# Antibody substitutions against a phage LAGLIDADG protein

The target was a LAGLIDADG homing endonuclease domain-containing protein from unclassified Caudoviricetes.

Target sequence: MERVIKTVSFFLKCQGAKDFSINQRNNILYVSCSDKKDAIRELYDFIRFDYNPYHKNVLIPTLKNDFLLSIEVKQ

Starting Fv, each chain numbered sequentially: VH: EVQLQQSGPELVKPGASVKISCKASGYTFTMSKINWVKQSPEKSLEWIGEMLPMIDGTTYNQNFKAKATLTVDQSSSTAYMQLKSLTSEDSAVYYCARINIGYSSSRRFAMDVWGTGTTVTVSS VL: DIQMTQSPASLSASVGATVTITCRTSENINGKLAWYQQRQGKSPQLLVYAASNLEDGVPSRFSGSGSGTQYSLKINSLQSEDVARYYCQHADSITVTFGGGTQLEIK

A model of the two together, with the target as the first chain:
């Protein structure tokens, strides 16, 4: 879980996001960002196309809206 | 200006190893994947593997798993490929190439910037 | 593994002609195909990504088309600087495959 949080935070910083939050509830991360347009959509694509292939698809992202993503961490 | 500058030509003996560098400039290095491609003297292109610096992740073509090792130094924005146990069949031009991951999903499958190329010649 | 068959292997045409290079795949690749130009002694350069999107700075006489298992690169109004070798390429998240290449010459 901690490694996933660090990766998500780093990705958002690289996109230029300055005001975002990552809130954990059980095995689910809720990631919100409103100060950088498209950052949540780009994070969703990064997980699906770039992260999961290297890590055996252990993350299940769900795009809630343009500003909110949930990431369920399996195993 | 986005650039991938590769190390110079290598003339090596059979059985030796070589390490090729690919230095990136003009963009955020961690927002890309670095691919390595072999071009034979017959001009065929073969994909060797891919490095995702953000997570230190690698994926290899099965045919190159025993031949190539991909590494990265994020602090210098440099990707490396080591080729070992060289034979004359490894004589080729080797390219690094970038796939950009920060802008568009349609661009995640195309190499928009190629390195300068490194000629490796394995002599008997 | 996806097999890619690029044709023709070589092509000769006059300045001003229209030429077409094709790439056929062993299975549906859903438009995940790129075209590259390599002039002699130079690195490859991206022409087209995602089957039909022209890379910035590429002349509009180049165009890509196709879907499913068949894709084409078209060059209208062929110019002398278009002498090069052309490659198609497919990639997904875990593999990359190149076509065999097409050598284009001016006659």
């Amino acid at each position: 879980m901690e490694r996933v949080i660090k990766t998500v935070s780093f990705f958002l910083k690289c996109q230029g996001a300055k005001d975002f939050s990552i809130n954990q509830r059980n095995n689910i991360l809720y990631v919100s960002c409103s100060d950088k347009k498209d950052a949540i959509r780009e994070l969703y694509d990064f997980i699906r196309f770039d992260y999961n292939p290297y890590h055996k698809n252990v993350l299940i992202p769900t795009l809630k809206n343009d500003f909110l993503l949930s990431i369920e961490v399996k195993q | 200006e986005v650039q991938l500058q590769q190390s110079g030509p290598e003339l090596v003996k059979p059985g030796a190893s070589v390490k090729i560098s690919c230095k990136a400039s003009g963009y955020t290095f961690t927002m890309s994947k670095i691919n390595w491609v072999k071009q034979s003297p017959e001009k065929s292109l073969e994909w060797i593997g891919e490095m995702l610096p953000m997570i230190d992740g690698t994926t290899y073509n099965q045919n190159f798993k025993a031949k190539a090792t991909l590494t990265v130094d994020q602090s210098s924005s440099t990707a490396y490929m080591q080729l070992k146990s060289l034979t004359s069949e490894d004589s080729a031009v080797y390219y690094c190439a970038r796939i950009n991951i920060g802008y568009s999903s349609s661009r995640r499958f195309a190499m928009d910037v190629w390195g300068t190329g490194t000629t490796v010649t394995v002599s008997s | 593994d996806i097999q890619m068959t690029q044709s023709p292997a070589s092509l000769s045409a006059s300045v001003g002609a229209t030429v077409t290079i094709t790439c056929r795949t062993s299975e549906n690749i859903n438009g995940k195909l790129a075209w590259y130009q390599q002039r002699q002694g130079k690195s490859p350069q991206l022409l087209v990504y995602a089957a039909s999107n022209l890379e910035d700075g590429v002349p509009s006489r180049f165009s890509g088309s196709g879907s499913g298992t068949q894709y084409s690169l078209k060059i209208n109004s062929l110019q002398s600087e278009d002498v090069a070798r052309y490659y198609c390429q497919h990639a997904d998240s875990i593999t990359v495959t190149f076509g065999g290449g097409t050598q284009l010459e001016i006659k």

All structures and binding effects here were predicted by computer rather than measured.

## Heavy Tyr103Phe/light Ser93Pro

Heavy Tyr103 grazed target Glu42, while light Ser93 hydrogen-bonded to the backbone of target Phe49 and rested against Pro53. The substitutions scored level with the starting design, which remained the current lead. Proline kept the Pro53 contact without the hydrogen bond, suggesting that bond was dispensable.

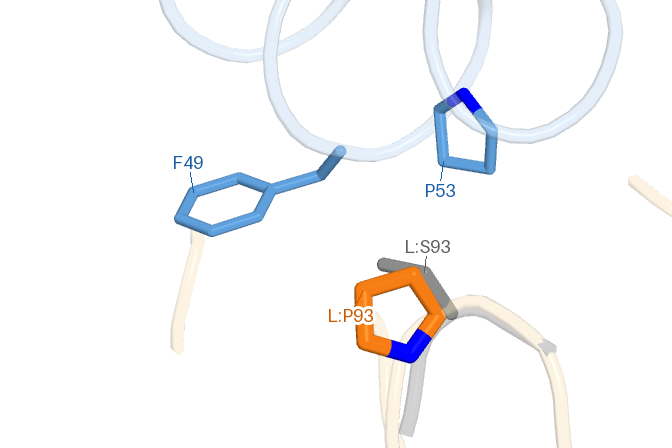
Light Ser93Pro near target Phe49 and Pro53, with the old side chain gray, the new orange and target residues blue. In every panel, a dashed line is a polar contact in that particular model; the text counts only contacts that most of the models share.

## Heavy Met31Asn/Ile55Phe/Arg108Tyr

Met31 contacted target Phe11 and Cys14, Ile55 met Tyr51 and Tyr54, and Arg108 lay against Asp45 and Phe49 while salt-bridging Asp50. This trial was predicted to diminish binding greatly. No reliable pose emerged, though lost hydrophobic packing and charge pairing were plausible causes.

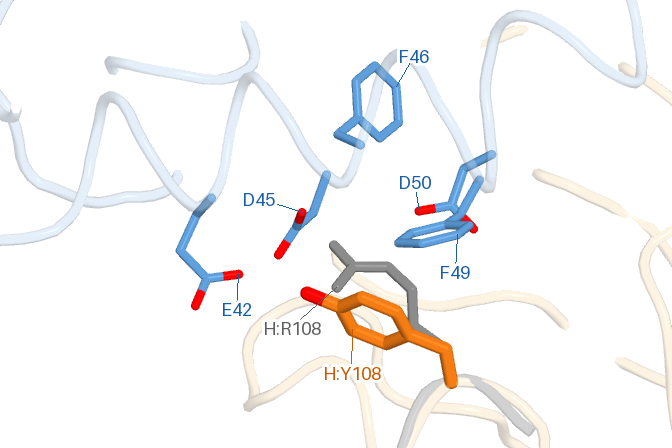
Heavy Arg108Tyr overlaid on the earlier pose, near target Asp45, Phe49 and Asp50.

## Heavy Met54Asn

Met54, in CDR-H2, nestled against target Phe10, Phe11 and Phe46. Asparagine was expected to hurt binding. Its placement was uncertain, but a short polar side chain probably suited this aromatic cluster poorly.

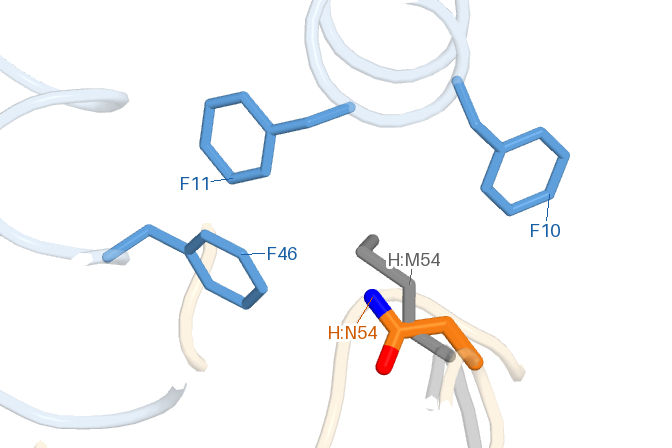
Heavy Met54Asn overlaid on the earlier pose, beside target Phe10, Phe11 and Phe46.

## Heavy Arg108Lys/Phe109Leu/light Ser93His

Heavy Arg108 paired with target Asp50, heavy Phe109 brushed Phe49, and light Ser93 bonded to Phe49's backbone. Predicted binding hardly moved. Neither new heavy residue held a steady contact, while histidine kept the hydrogen bond and leaned on Phe49. Either the salt bridge was expendable or histidine compensated.

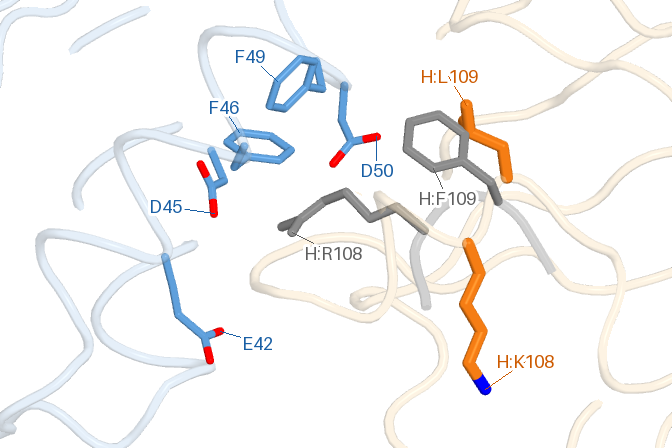
Heavy Arg108Lys/Phe109Leu near target Asp45, Phe49 and Asp50.

## Heavy Met51Glu/Ile101Tyr/Tyr103Leu

Ile101 sat against target Phe46 and Asp50, whereas Met51 and Tyr103 only skimmed Tyr54 and Glu42, respectively. The variant scored below the current lead. Tyrosine may have crowded position 101, but without a dependable pose the cause stayed open.

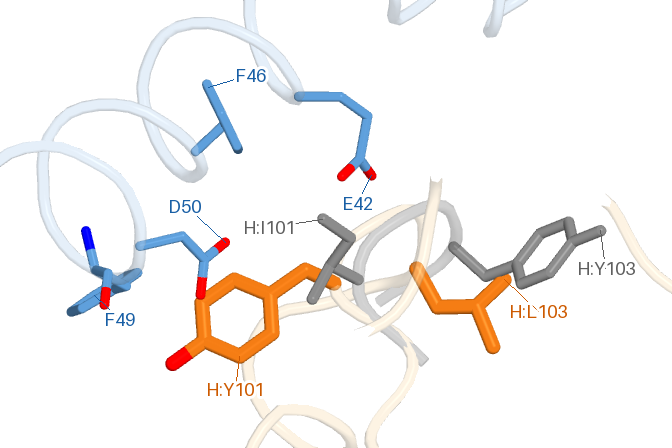
Heavy Ile101Tyr/Tyr103Leu overlaid on the earlier pose, near target Glu42, Phe46 and Asp50.

## Heavy Ile101Val/light Ile94Lys

Heavy Ile101 contacted target Phe46 and Asp50, and light Ile94 grazed Pro53. The pair was expected neither to help nor to hurt. Valine preserved both contacts, so a smaller branched side chain apparently sufficed. Light Lys94 made no lasting contact, and heavy Lys33 gained packing against Asp50.

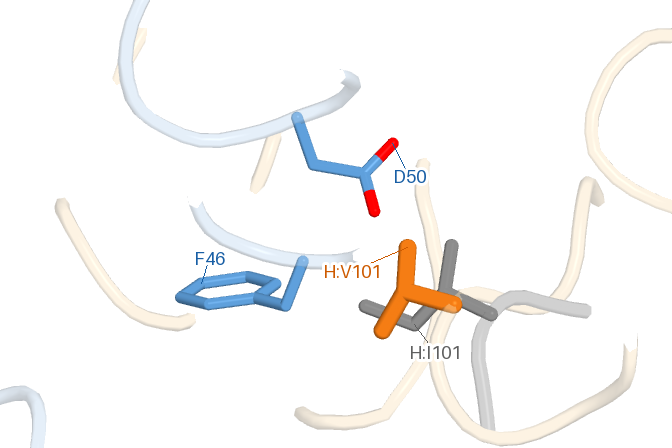
Heavy Ile101Val beside target Phe46 and Asp50.

## Heavy Ser105Glu

Ser105, in CDR-H3, lightly touched target Asp45 and Phe49. Glutamate left predicted binding about the same. It packed against Phe49, but light Ser93 lost its backbone hydrogen bond, possibly an even trade.

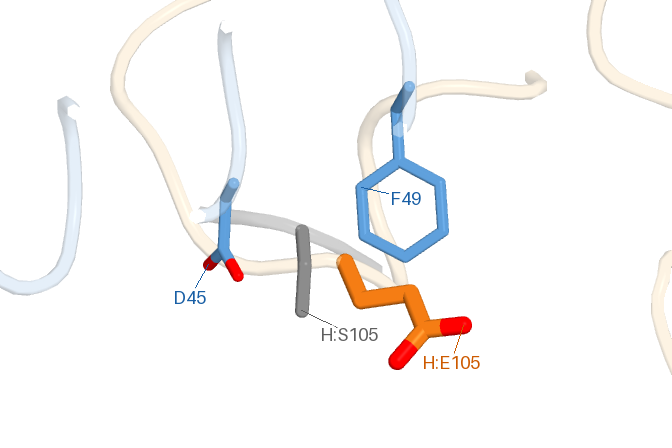
Heavy Ser105Glu near target Asp45 and Phe49.

## Heavy Lys33Arg/Thr58Gly

Lys33 formed a salt bridge with target Asp50, and Thr58 brushed Tyr54. Together the substitutions were predicted to diminish binding. No trustworthy pose was found. Since arginine kept the charge, glycine loosening CDR-H2 was one possible explanation.

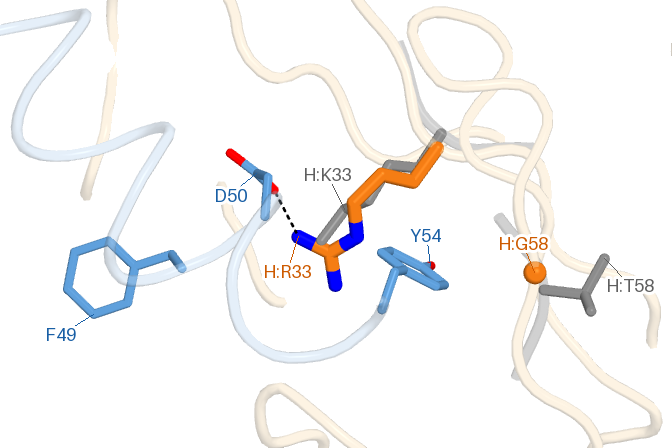
Heavy Lys33Arg/Thr58Gly near target Asp50 and Tyr54.

## Heavy Thr30Ala/Lys33Arg/Ser105Glu

Thr30 rested on target Phe10, Lys33 paired with Asp50, and Ser105 skimmed Asp45 and Phe49. This combination scored far above the starting design and became the current lead.

Ala30 still touched Phe10, now joined by heavy Gln74. Arg33 both salt-bridged and packed against Asp50, while Glu105 lay on Phe49 and light Ser93 again lost its hydrogen bond. Closer packing around Phe10 and Asp50 may have contributed. However, Ser105Glu had been neutral alone and Lys33Arg had appeared in a poorer variant, so no single substitution could be credited.

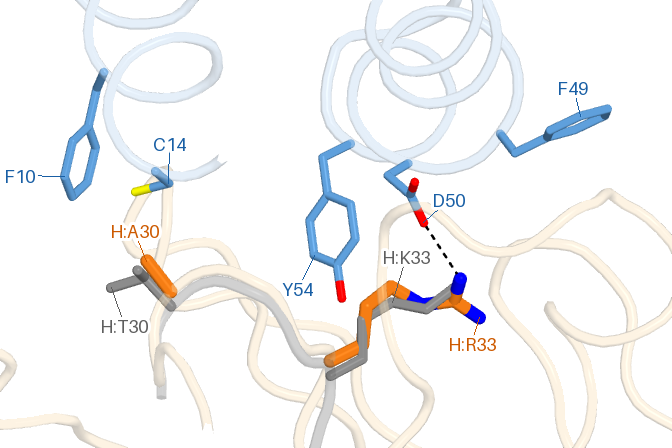
Heavy Lys33Arg/Thr30Ala near target Asp50 and Phe10.

## Heavy Ser104Gly

Ser104 had no stable contact with the target. Glycine was predicted to boost binding and was carried forward. It only grazed target Glu42, too little to explain the gain, although its flexibility may have eased the CDR-H3 backbone.

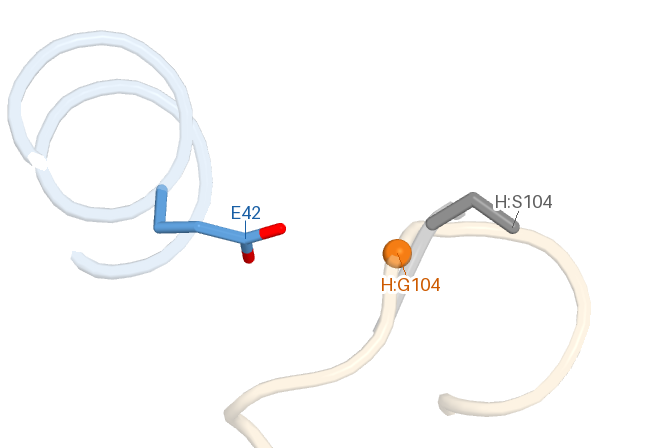
Heavy Ser104Gly near target Glu42.

## Heavy Met31Leu/Thr59Arg

Met31 lay against target Phe11 and Cys14, and Thr59 against Tyr54. Expected to help binding, the pair joined the current lead. Both positions kept their partners, and heavy Ile55 additionally reached target Thr7. Leucine may have fitted the hydrophobic patch more snugly, or arginine covered the tyrosine ring better; the trial did not separate them.

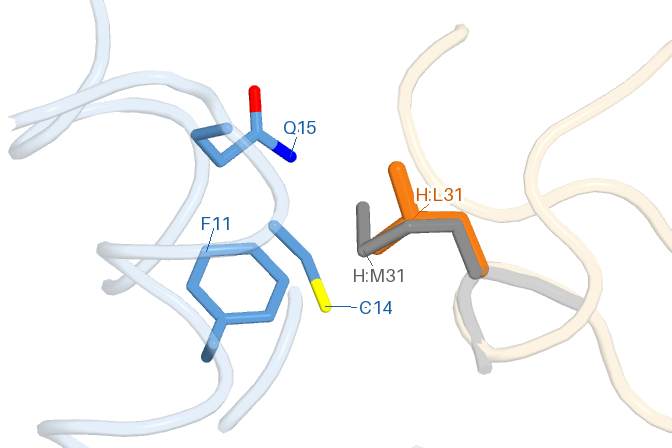
Heavy Met31Leu beside target Phe11, Cys14 and Gln15.

## Heavy Leu52Tyr

In the current lead, Leu52 contacted target Phe46 and Tyr54. Tyrosine scored far below it. The ring kept both contacts, and also touched and hydrogen-bonded to Asp50, while heavy Met54 reached Cys14. However, heavy Arg33 lost its packing on Asp50 and heavy Ile55 left Thr7. The added bulk probably displaced neighbors, costing more than the hydrogen bond returned.

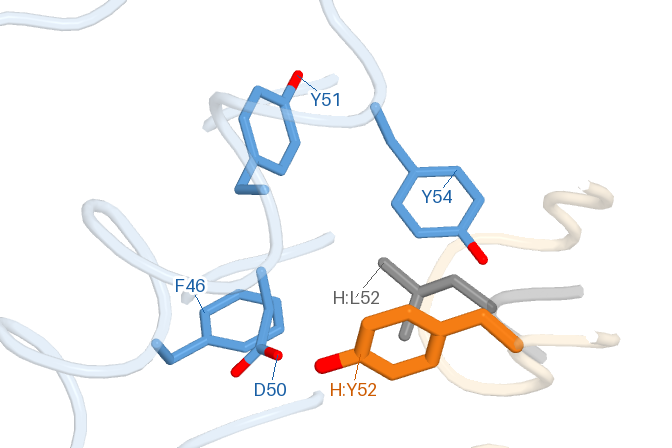
Heavy Leu52Tyr among target Phe46, Asp50, Tyr51 and Tyr54.

## Heavy Arg33Ile/Ile55Val/Gly102Pro

Arg33 salt-bridged target Asp50, Ile55 touched Thr7, Tyr51 and Tyr54, and Gly102 brushed Glu42. The set was expected to hurt binding severely. Its pose could not be settled. Removing the charge, trimming position 55 or stiffening CDR-H3 could each have contributed.

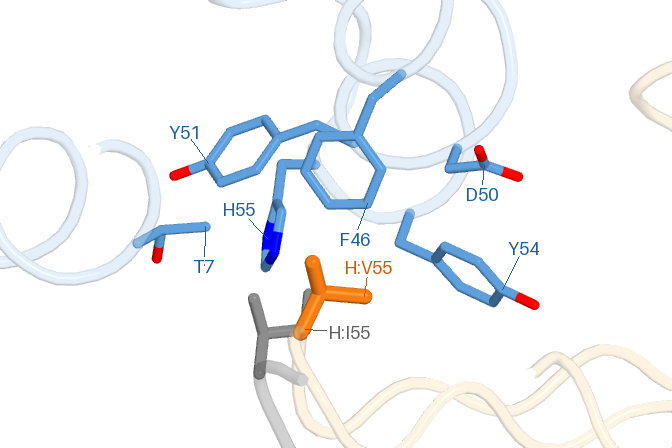
Heavy Ile55Val near target Thr7, Tyr51 and Tyr54.

## Heavy Leu31Ile/Leu52Ile/Gly102Tyr

Leu31 covered target Phe11 and Cys14, Leu52 met Phe46 and Tyr54, and Gly102 skimmed Glu42. This trial was predicted to diminish binding sharply.

Ile31 lost Phe11, and Ile52 exchanged Phe46 for Asp50. Tyr102 hydrogen-bonded to target Gln15 and packed against it and Glu42. As with Leu52Tyr, heavy Arg33 lost its Asp50 packing and heavy Ile55 left Thr7, here touching target His55. Isoleucine's earlier branching may have spoiled the fit against the phenylalanines, though Tyr102 could also have shifted the interface.

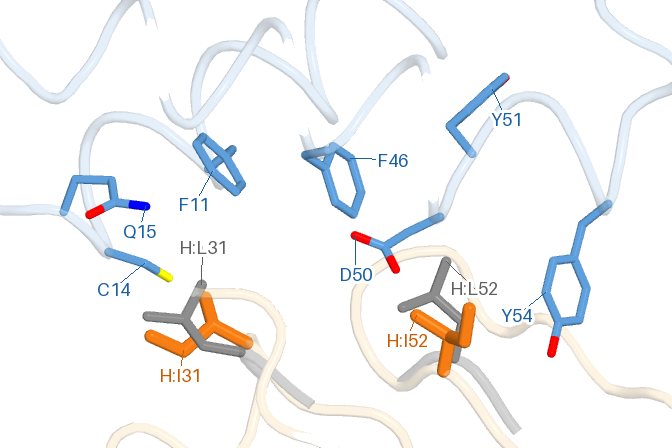
Heavy Leu52Ile/Leu31Ile near target Phe11, Cys14, Phe46 and Tyr54.

## Heavy Glu105Arg

Glu105 rested against target Phe49. With arginine, the design scored below the current lead. Arg105 kept that contact and salt-bridged target Asp45, but approached target Arg48, while heavy Leu52 lost Phe46 and heavy Ile55 lost Thr7. Charge repulsion and disturbed packing probably outweighed the new bridge.

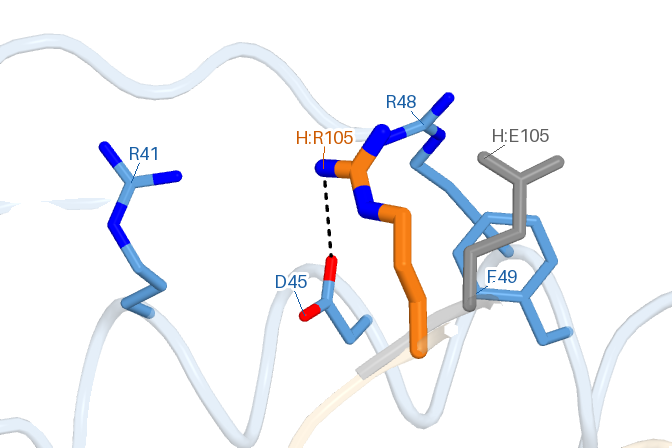
Heavy Glu105Arg near target Asp45, Arg48 and Phe49.

## The final design and what the target wants

The best design carried heavy Thr30Ala/Met31Leu/Lys33Arg/Thr59Arg/Ser104Gly/Ser105Glu. It scored far above the start, with a confidently predicted interface.

Final sequence: VH: EVQLQQSGPELVKPGASVKISCKASGYTFALSRINWVKQSPEKSLEWIGEMLPMIDGTRYNQNFKAKATLTVDQSSSTAYMQLKSLTSEDSAVYYCARINIGYGESRRFAMDVWGTGTTVTVSS VL: DIQMTQSPASLSASVGATVTITCRTSENINGKLAWYQQRQGKSPQLLVYAASNLEDGVPSRFSGSGSGTQYSLKINSLQSEDVARYYCQHADSITVTFGGGTQLEIK

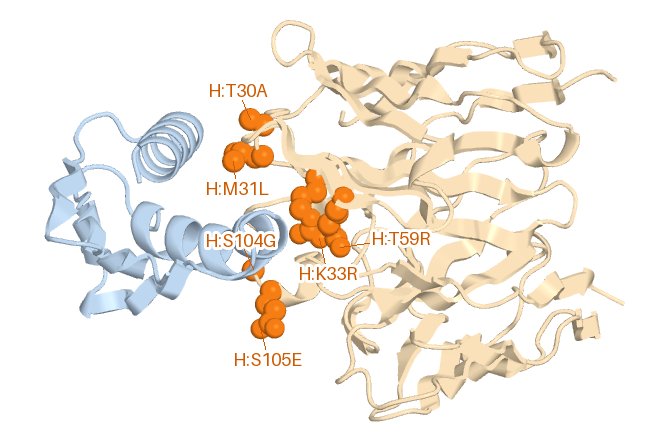
The final complex, with the target pale blue, the binder pale orange and substituted side chains as orange spheres.

The predictions favored fitted hydrophobic side chains on the target's aromatic, helical face: heavy Leu31 against Phe11 and Cys14, Leu52 against Phe46 and Tyr54, Met54 among the three phenylalanines, Ile55 against Tyr51 and Tyr54, and isoleucine or valine at 101 against Phe46.

They also favored positive charge beside target Asp50, supplied by heavy Arg33 and Arg108, although the latter appeared replaceable. Heavy Glu50 hydrogen-bonded to target Tyr54 but was never varied. At the margins, the best-scoring choices were heavy Gly104 and, as parts of combinations, Ala30, Arg59 and Glu105. Light position 93 seemed tolerant.

The clearest things to avoid were heavy asparagine at 54, tyrosine at 52 and arginine at 105, near target Arg48. New hydrogen bonds and salt bridges did not improve predicted binding when existing packing was lost.